The target is an ester cyclase protein from Ralstonia, and the sequence used may be just one domain of it. The binder is an antibody Fv.

Target sequence: MTFRTDRYRTFPAFPGFSFQIERMVAEGDQVAAYLVFDGEHKSGVIDGIAPAGKRLRFSLLMLLTISDGKIIEKRAHFDRMDIHRQLSGEP

Starting design: VH: QVQLQQWGAGLLKPSETLSLTCGVYGESISYYPLSWVRQPPGKRLEWIGEILNDGTTNYHPSLKSRVTISLDMSKNQFSLNLTSVTAADTAVYFCARFKDILTDGLDPWGQGTLVTVSS VL: DIQMTQSPSFVSASVGDRVTITCRASQGDYLYLAWYQQKPGKAPKLVIYAADTLASGVPSRFSGSGSGTEFTLTISSLQPEDFATYYCQHSDDTVSFGQGTKLEIK

The predicted pose of the binder on its target:
């Protein structure tokens, strides 16, 4: 699966969010990027959870394949259960 | 319990503008992606586009030049305009919303409006 | 663009039968997918979302599975109210529906 979460739907849910690359490594035609998302959940239902202003901070690992200067494949890995716990406030 | 109810004119001449409105009842529209989907007679469902609570829109590329989806937060409504209609635009039009911004799943749907483009 | 292809296009079956409908995406890996039931003159009704999760109020005889490019909807014991057309649906940048599978009584 390429990138599962559509960024255009997700980002308006977290006005003023940050999404920073903290580390990047490359090998051949592939790039691995480690990113950290940080925002407040102010709109949109996420994983059945209505917005309550909770802070969400999580890391995401993205593997990109590059061909002719273009990204031709993206894979994203992140802990969905951790996201759920942060947004719901449950342990 | 959320319900979607839609209205608008169902009979158009070629070159006119299709205009439909969908009202959302039981919850605020501000939390959900809101979509228009159509179904030509005997054919598959065809997604037209969607609008988010901040006004961000995403349209199917084949329709993008003719489609406008608009949001009215004060009335808890959203609308579809499709310009320059032809017979190919004859279909049942549905409004629907995604239950969640992360997962697929349109629930609920509006009741549907048959739009016929005559000569 | 993701193209969704359903098979079979048509199923003739009896009450009590087990029915499996397949949906194949033209590309992708680790996709989530939704299934809908549509009766004539009605809007579609969500049956399965996230590939394998039952929508609220849907009987447990419905189940979904799959990942990558191939997904299935299974009805373990057909009931009279299950005769309908079924659609799969996936999204990435755009939303795509399968062409439908019509399930009729034998």
């Amino acid at each position: 699966m390429t990138f599962r979460t559509d960024r255009y739907r997700t980002f308006p849910a977290f006005p003023g969010f940050s999404f920073q690359i903290e580390r990047m490594v490359a090998e051949g035609d592939q790039v691995a990027a480690y990113l950290v998302f940080d925002g407040e959940h102010k709109s949109g239902v996420i994983d059945g959870i209505a917005p309550a202003g909770k802070r969400l901070r999580f890391s995401l690992l993205m593997l990109l394949t590059i061909s002719d200067g273009k990204i031709i494949e993206k894979r994203a890995h992140f802990d969905r259960m951790d996201i759920h716990r942060q947004l719901s406030g449950e342990p | 319990q959320v319900q979607l109810q839609q209205w608008g004119a169902g009979l158009l001449k070629p070159s006119e503008t299709l205009s439909l409105t969908c009202g959302v009842y039981g919850e605020s529209i501000s939390y959900y992606p809101l979509s228009w989907v159509r179904q030509p007679p005997g054919k598959r469902l065809e997604w037209i586009g969607e609008i988010l609570n901040d006004g961000t829109t995403n349209y199917h590329p084949s329709l993008k030049s003719r489609v406008t989806i608009s949001l009215d937060m004060s009335k808890n409504q959203f609308s579809l305009n499709l310009t320059s209609v032809t017979a190919a635009d004859t279909a049942v039009y549905f409004c629907a919303r995604f239950k969640d911004i992360l997962t697929d799943g349109l629930d609920p749907w509006g009741q549907g409006t048959l739009v016929t483009v005559s000569s | 663009d993701i193209q969704m292809t359903q098979s079979p296009s048509f199923v003739s079956a009896s009450v009590g039968d087990r029915v499996t409908i397949t949906c194949r995406a033209s590309q992708g890996d680790y996709l989530y997918l939704a299934w809908y039931q549509q009766k004539p003159g009605k809007a579609p009704k969500l049956v399965i979302y996230a590939a394998d999760t039952l929508a609220s109020g849907v009987p447990s005889r419905f189940s979904g599975s799959g990942s990558g490019t191939e997904f299935t909807l299974t009805i373990s014991s057909l009931q009279p109210e299950d005769f309908a057309t079924y659609y799969c649906q996936h999204s990435d940048d755009t939303v795509s529906f399968g062409q439908g599978t019509k399930l009729e009584i034998k």

Every structure here is computed, and every statement about binding is inferred from those models rather than measured. Binder residues are marked HC (heavy chain) or LC (light chain) and numbered sequentially along each chain, not by an antibody scheme. Unmarked residues belong to the target.

The starting design sits mainly on two target loops. Around Y8 and R9, HC E50 forms a salt bridge with R9, HC P33, L52 and F98 lie against that arginine, and HC N58 hydrogen-bonds to Y8. The loop from S43 to G48 is held by HC Y31 and Y32 in CDR-H1 and by HC D100, I101 and L102 in CDR-H3, partly through backbone hydrogen bonds. The light chain contributes less: LC D29 pairs with R75, while LC L31 and Y32 touch M1 and R4.

## Trial 1: CDR-H3 and CDR-L3

HC L102→I/LC D92→R leaves predicted affinity about the same. The isoleucine keeps the leucine's contact with I46, as suits a similar hydrophobic side chain, and rests against R4 where the leucine's backbone made a hydrogen bond. LC D92 has no steady partner in this pose, and the arginine only grazes T5 and D6. The starting design remains the current lead.

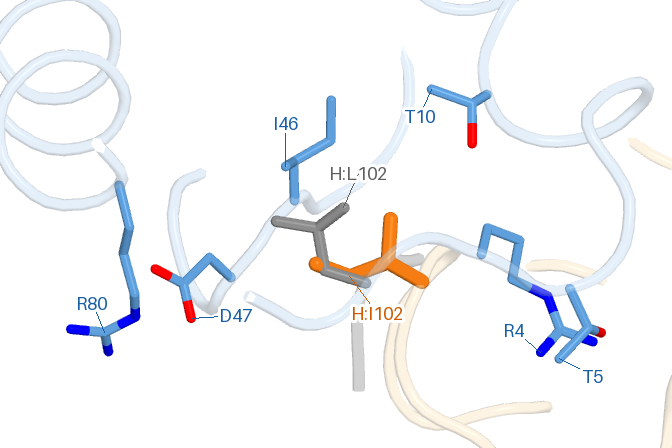
HC L102→I near R4 and I46, with the old side chain in gray, the new one in orange and target residues in blue. In every panel, a dashed line is a polar contact in that particular model; the text counts only contacts that most of the models share.

## Trial 2: CDR-H3 and CDR-L1

HC D100→N/LC D29→F/LC Y32→Q is predicted to weaken binding. The variant cannot be placed reliably, so only the old contacts offer clues. HC D100 hydrogen-bonds to the backbone of D47 and G48, LC D29 pairs with R75, and LC Y32 leans on R4. The edits remove negative charges and an aromatic ring together, so none can be blamed alone, and none is kept.

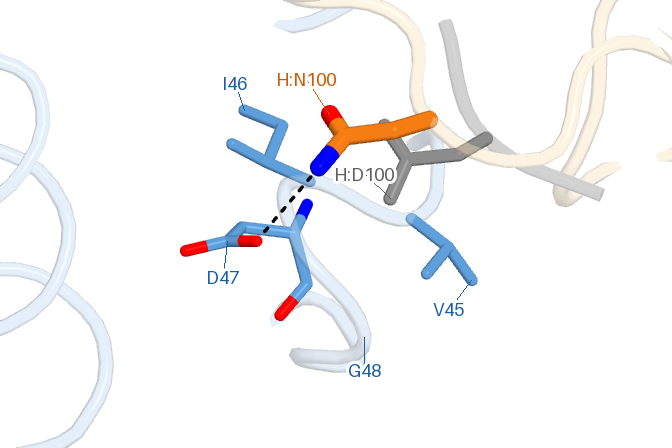
HC D100→N beside the target loop from V45 to G48.

## Trial 3: CDR-H1 and CDR-H2

With HC S30→P/HC L52→R, the design is expected to be a weaker binder. Again the model finds no dependable pose. HC S30 has no steady contact, but HC L52 lies against R9 and P12. An arginine there could repel R9, and a proline could distort CDR-H1, though the trial cannot separate the two. The current lead stands.

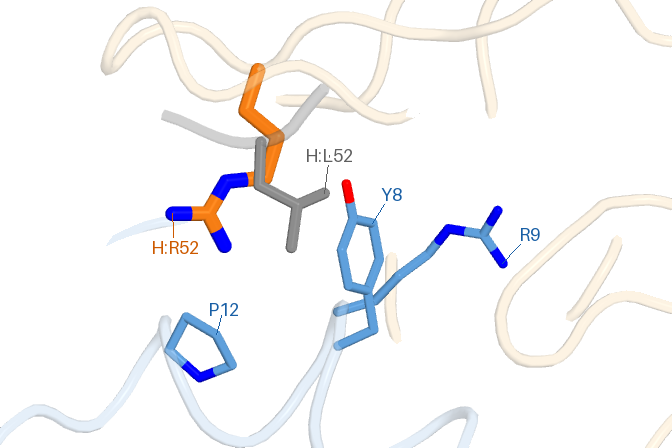
HC L52→R with Y8, R9 and P12.

## Trial 4: CDR-L1

After LC D29→F/LC Y30→N/LC L33→F, the modelled interaction gets stronger. The pose shifts, and LC F29 trades the aspartate's salt bridge with R75 for a broad contact with M62, K74, R75 and A76. LC N30 hydrogen-bonds to the backbone of A76, whereas the tyrosine only brushed M1. LC position 33 has no steady target contact before or after.

The heavy chain resettles too. HC I101 gains a backbone hydrogen bond to T10 and contact with G44, and HC L102 reaches F78, while HC L52 leaves P12 and HC D100 loses its bond to G48. This trial alone cannot say which edit matters, and all three carry forward in the new current lead.

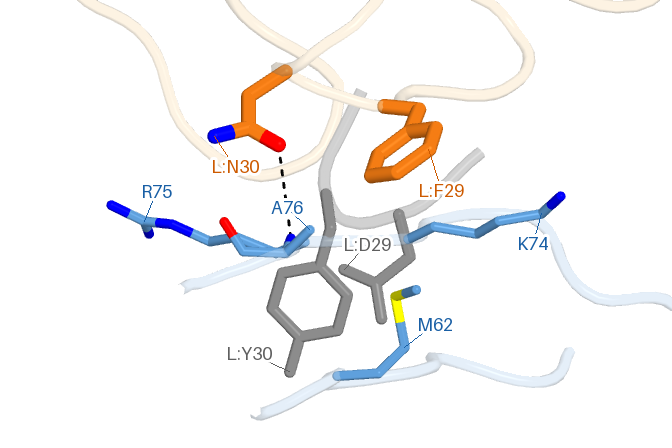
LC D29→F/LC Y30→N near M62, K74, R75 and A76, with the old binder laid onto the new pose.

## Trial 5: CDR-H2, CDR-H3 and CDR-L3

Predicted affinity is lower for HC L52→F/HC L102→V/LC D93→N. The larger HC F52 moves from Y8 toward P12, S43 and G44, and the shorter HC V102 keeps I46 but no longer reaches F78. LC N93 meets D6, where the aspartate only skimmed Y8.

CDR-H2 picks up other contacts, but hydrogen bonds from HC N58 to Y8, HC I101 to T10 and LC N30 to A76 disappear. The leucines may simply be better sized for their sites. The edits are dropped.

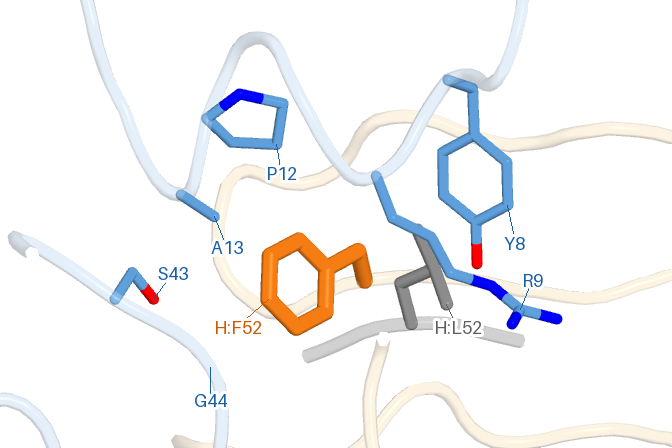
HC L52→F among Y8, P12, S43 and G44.

## Trial 6: CDR-L3

LC D92→R, made alone, is predicted to weaken binding. In the current lead the aspartate sits at the edge of R7 and R9. The arginine variant makes a backbone hydrogen bond to R4, but the pose shifts: LC G28 loses its backbone pairing with I72 and K74, and LC F29 leaves M62. New contacts with Y8, D47 and T2 apparently do not compensate.

Positive charge may be unwelcome now that this position lies near target arginines, which would fit its tolerance in the different pose of trial 1. LC D92 stays.

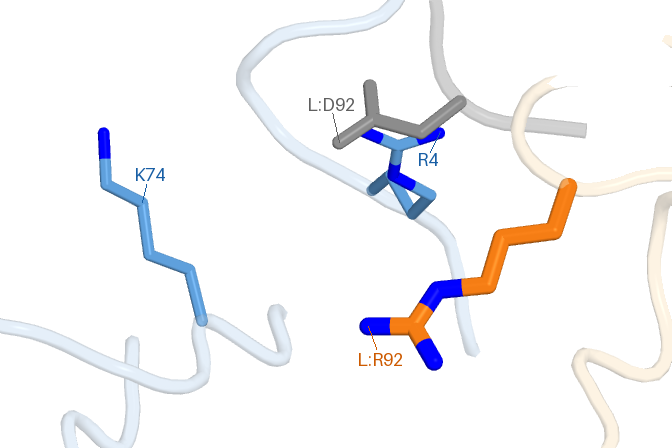
LC D92→R with R4 and K74.

## Trial 7: CDR-L1

Reverting two residues with LC F29→D/LC N30→Y is predicted to strengthen binding. They do not return to their starting contacts. LC D29 gives up the phenylalanine's broad contact and forms a salt bridge with K74. LC Y30 replaces the bond to A76 with backbone pairing to K74 and lies along E73 and R75. Charge and backbone pairing both suit this polar strand, and the loss of contact between HC Y31 and G44 seems affordable.

This becomes the current lead. It differs from the start only by LC L33→F, which isolates that edit as beneficial. Since LC F33 has no steady target contact, it presumably acts by shaping or supporting CDR-L1.

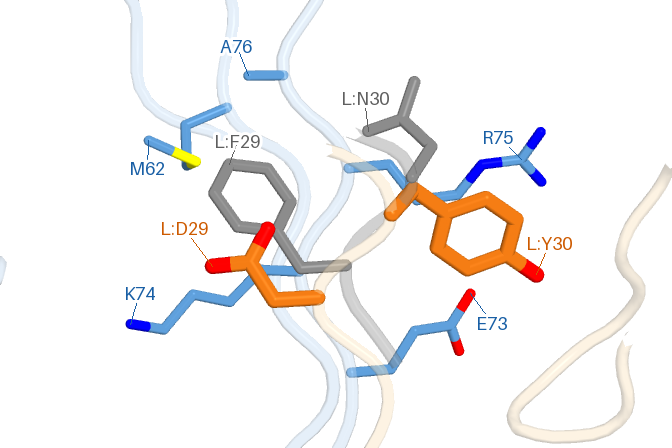
LC F29→D/LC N30→Y alongside E73, K74, R75 and A76.

## Trial 8: CDR-L3

LC S91→D makes the modelled interaction much weaker, and no trustworthy pose emerges. The serine only lightly touches R7 and R9, so an acid might seem a natural partner, and the contacts do not explain the result. There may be too little room for a larger, charged group. The serine is retained.

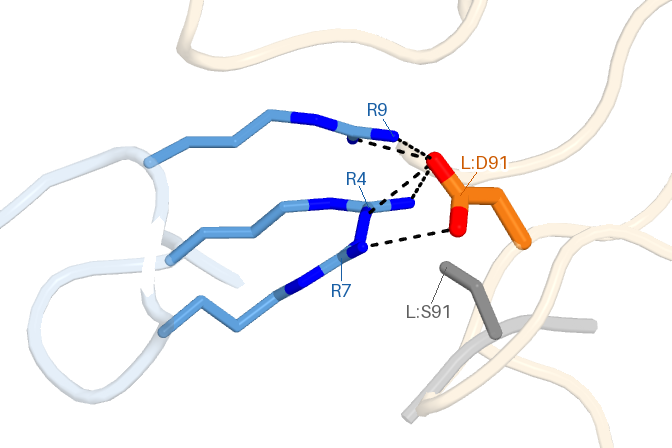
LC S91→D near R4, R7 and R9.

## Trial 9: CDR-L1

With LC Y30→N, predicted affinity is far lower. The asparagine bonds to the backbone of A76 and still touches R75, but the tyrosine's contact with E73 and backbone pairing with K74 are gone. Its neighbours suffer as well: LC Q27 and G28 lose their hold on I72, and LC D29 loses its salt bridge. LC L31 and S67 gain contacts with A76 and R75.

The tyrosine appears to keep the loop aligned with the strand, which suggests that trial 4 improved despite the asparagine. LC Y30 stays.

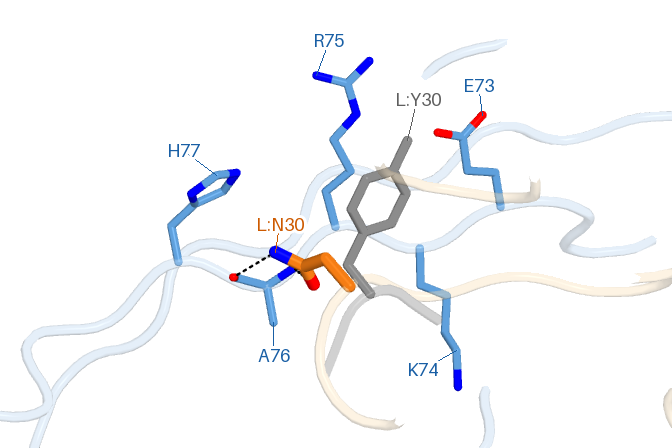
LC Y30→N against the stretch from E73 to H77.

## Trial 10: CDR-H1 and CDR-L1

HC Y31→S/LC Q27→K is expected to give a weaker binder. The serine preserves the backbone hydrogen bond with V45 but cannot cover V45, A50 and P51 as the ring does, and HC D100 also slips off V45. LC K27 touches I72 just as the glutamine does. Lost hydrophobic contact is the likelier cause, although the added charge is not tested separately. Neither edit is adopted.

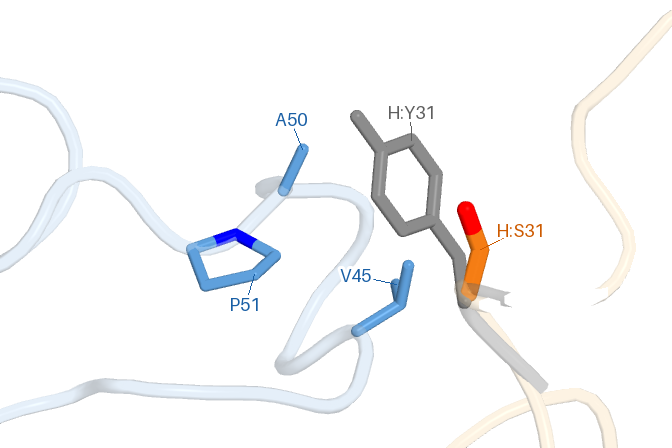
HC Y31→S with V45, A50 and P51.

## Trial 11: CDR-L1

LC G28→Q is predicted to weaken binding sharply, leaving the model without a reliable placement. The glycine hydrogen-bonds, backbone to backbone, with I72 and K74. A glutamine has the same bonding groups in its backbone, so the likely problem is a side chain that crowds the strand or disfavors the required loop shape. The current lead is unchanged.

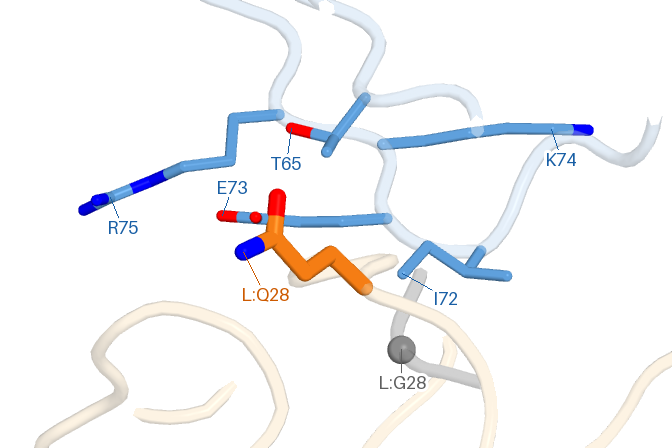
LC G28→Q near I72 to R75, with the variant laid onto the earlier design's pose.

## Trial 12: CDR-H1

For HC P33→I, predicted affinity is higher. Both residues lie against R9, but the isoleucine may fit the arginine's aliphatic stem better, and it frees the backbone from proline's constraint. The surroundings adjust slightly: the backbone of LC D92 gains a hydrogen bond to R9, while HC F98 loses contact with it. The edit joins the current lead.

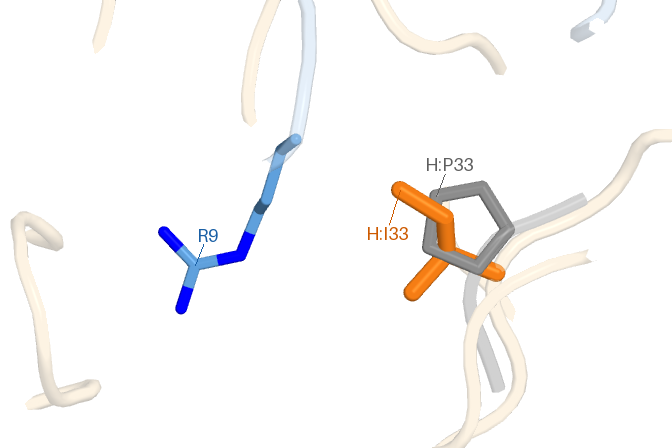
HC P33→I next to R9.

## Trial 13: CDR-L3

On this background, LC D92→R is expected to make a far weaker binder, and the variant has no dependable pose. The aspartate's bond to R9 uses its backbone, which an arginine could in principle supply too. The penalty therefore probably comes from extra bulk or positive charge beside R9, in line with trial 6. The edit is rejected.

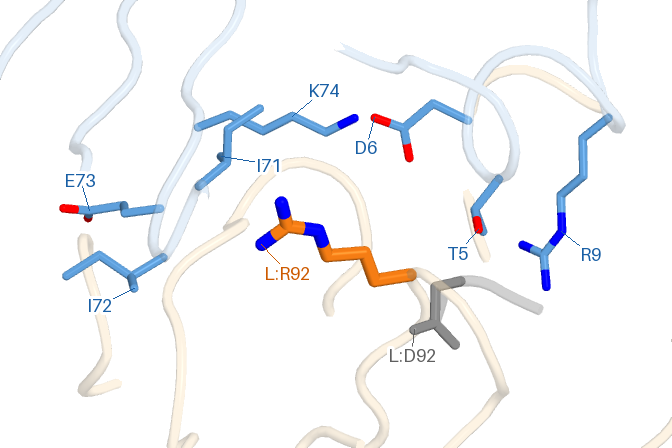
LC D92→R with D6, R9 and the strand from I71 to K74.

## Trial 14: CDR-H1, CDR-H3 and CDR-L3

The modelled interaction gets much weaker with HC L34→W/HC D104→Y/LC D92→R, and the complex cannot be placed with confidence. HC D104 forms salt bridges with R7 and R9, which a tyrosine cannot replace. HC L34 has no steady target contact, though a tryptophan could disturb the antibody's own packing. Because LC D92→R is already very costly alone, the effect of the other edits is unresolved. None carries forward.

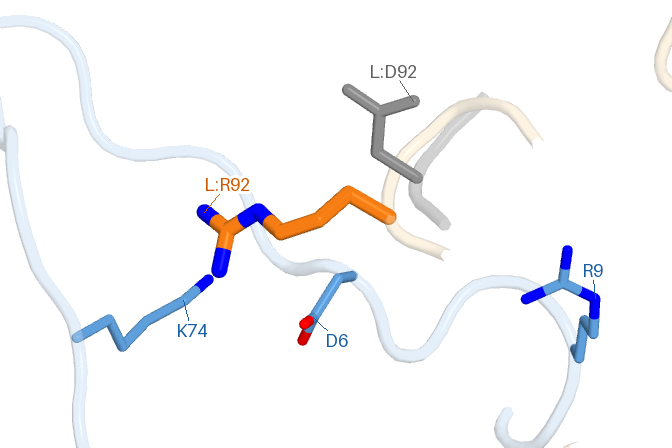
LC D92→R with D6, R9 and K74.

## Trial 15: CDR-H2 and CDR-L3

HC L52→N/LC S91→D/LC D92→R lowers predicted affinity greatly. In a shifted pose, LC D91 does form salt bridges with R4 and R9, but LC R92 loses the backbone bond to R9 and only grazes R4. The polar HC N52 leaves Y8 for P12.

HC N58 loses its hydrogen bond to Y8, HC I101 its bond to T10, and HC L102 its contact with F78. The salt bridges and new contacts from HC D54, T56 and F98 do not appear to offset this. Both light-chain edits also fare badly alone, so the role of HC L52→N is uncertain. The current lead holds.

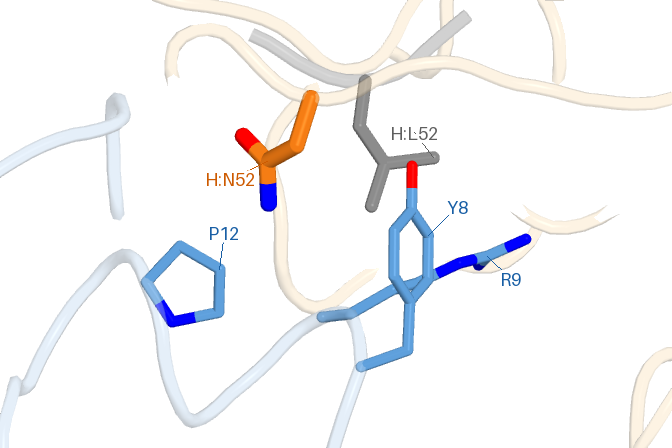
HC L52→N with Y8, R9 and P12.

## The final design

The best design overall comes from trial 12 and differs from the start only by HC P33→I/LC L33→F. Its interface is modelled with confidence, and it is expected to be a far stronger binder than the start.

Final design: VH: QVQLQQWGAGLLKPSETLSLTCGVYGESISYYILSWVRQPPGKRLEWIGEILNDGTTNYHPSLKSRVTISLDMSKNQFSLNLTSVTAADTAVYFCARFKDILTDGLDPWGQGTLVTVSS VL: DIQMTQSPSFVSASVGDRVTITCRASQGDYLYFAWYQQKPGKAPKLVIYAADTLASGVPSRFSGSGSGTEFTLTISSLQPEDFATYYCQHSDDTVSFGQGTKLEIK

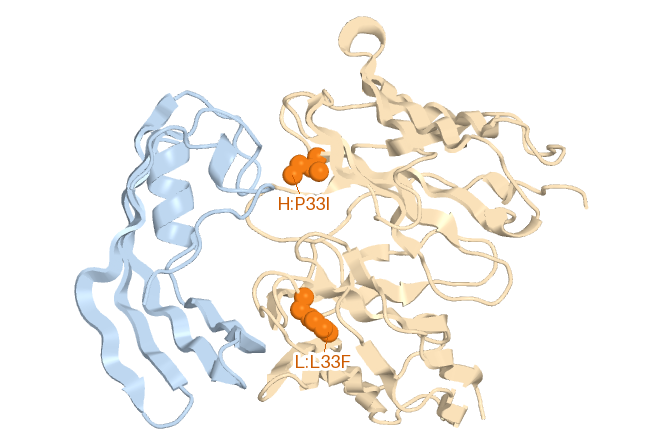
The whole final complex, with the target in pale blue, the binder in pale orange and the side chains that differ from the start as orange spheres.

## What this target wants

The predictions favor a binder that holds three patches together. At R7 to T10, they favor the acids HC E50 and D104 facing the arginines, isoleucine at HC 33 against R9, and HC L52 and N58 on Y8. At G44 to P51, the preferred models combine aromatic cover from HC Y31 and Y32 with hydrogen bonds to the target backbone from HC Y31, D100 and I101. Nearby, HC L102 reaches F78. Many of these roles rest on contacts or combined edits rather than individual tests.

At the I72 to R75 strand, the predictions favor backbone pairing by CDR-L1: glycine at LC 28, an acid at LC 29 for K74, and tyrosine at LC 30, with phenylalanine at LC 33 apparently supporting the loop.

They disfavor arginine at LC 92 in this pose, aspartate at LC 91 despite the nearby positive charge, glutamine at LC 28 and asparagine at LC 30. Variants that replace HC Y31 or L52 also have lower predicted affinity, though always alongside other edits. In these models, a new contact rarely pays if it costs the existing backbone pairing.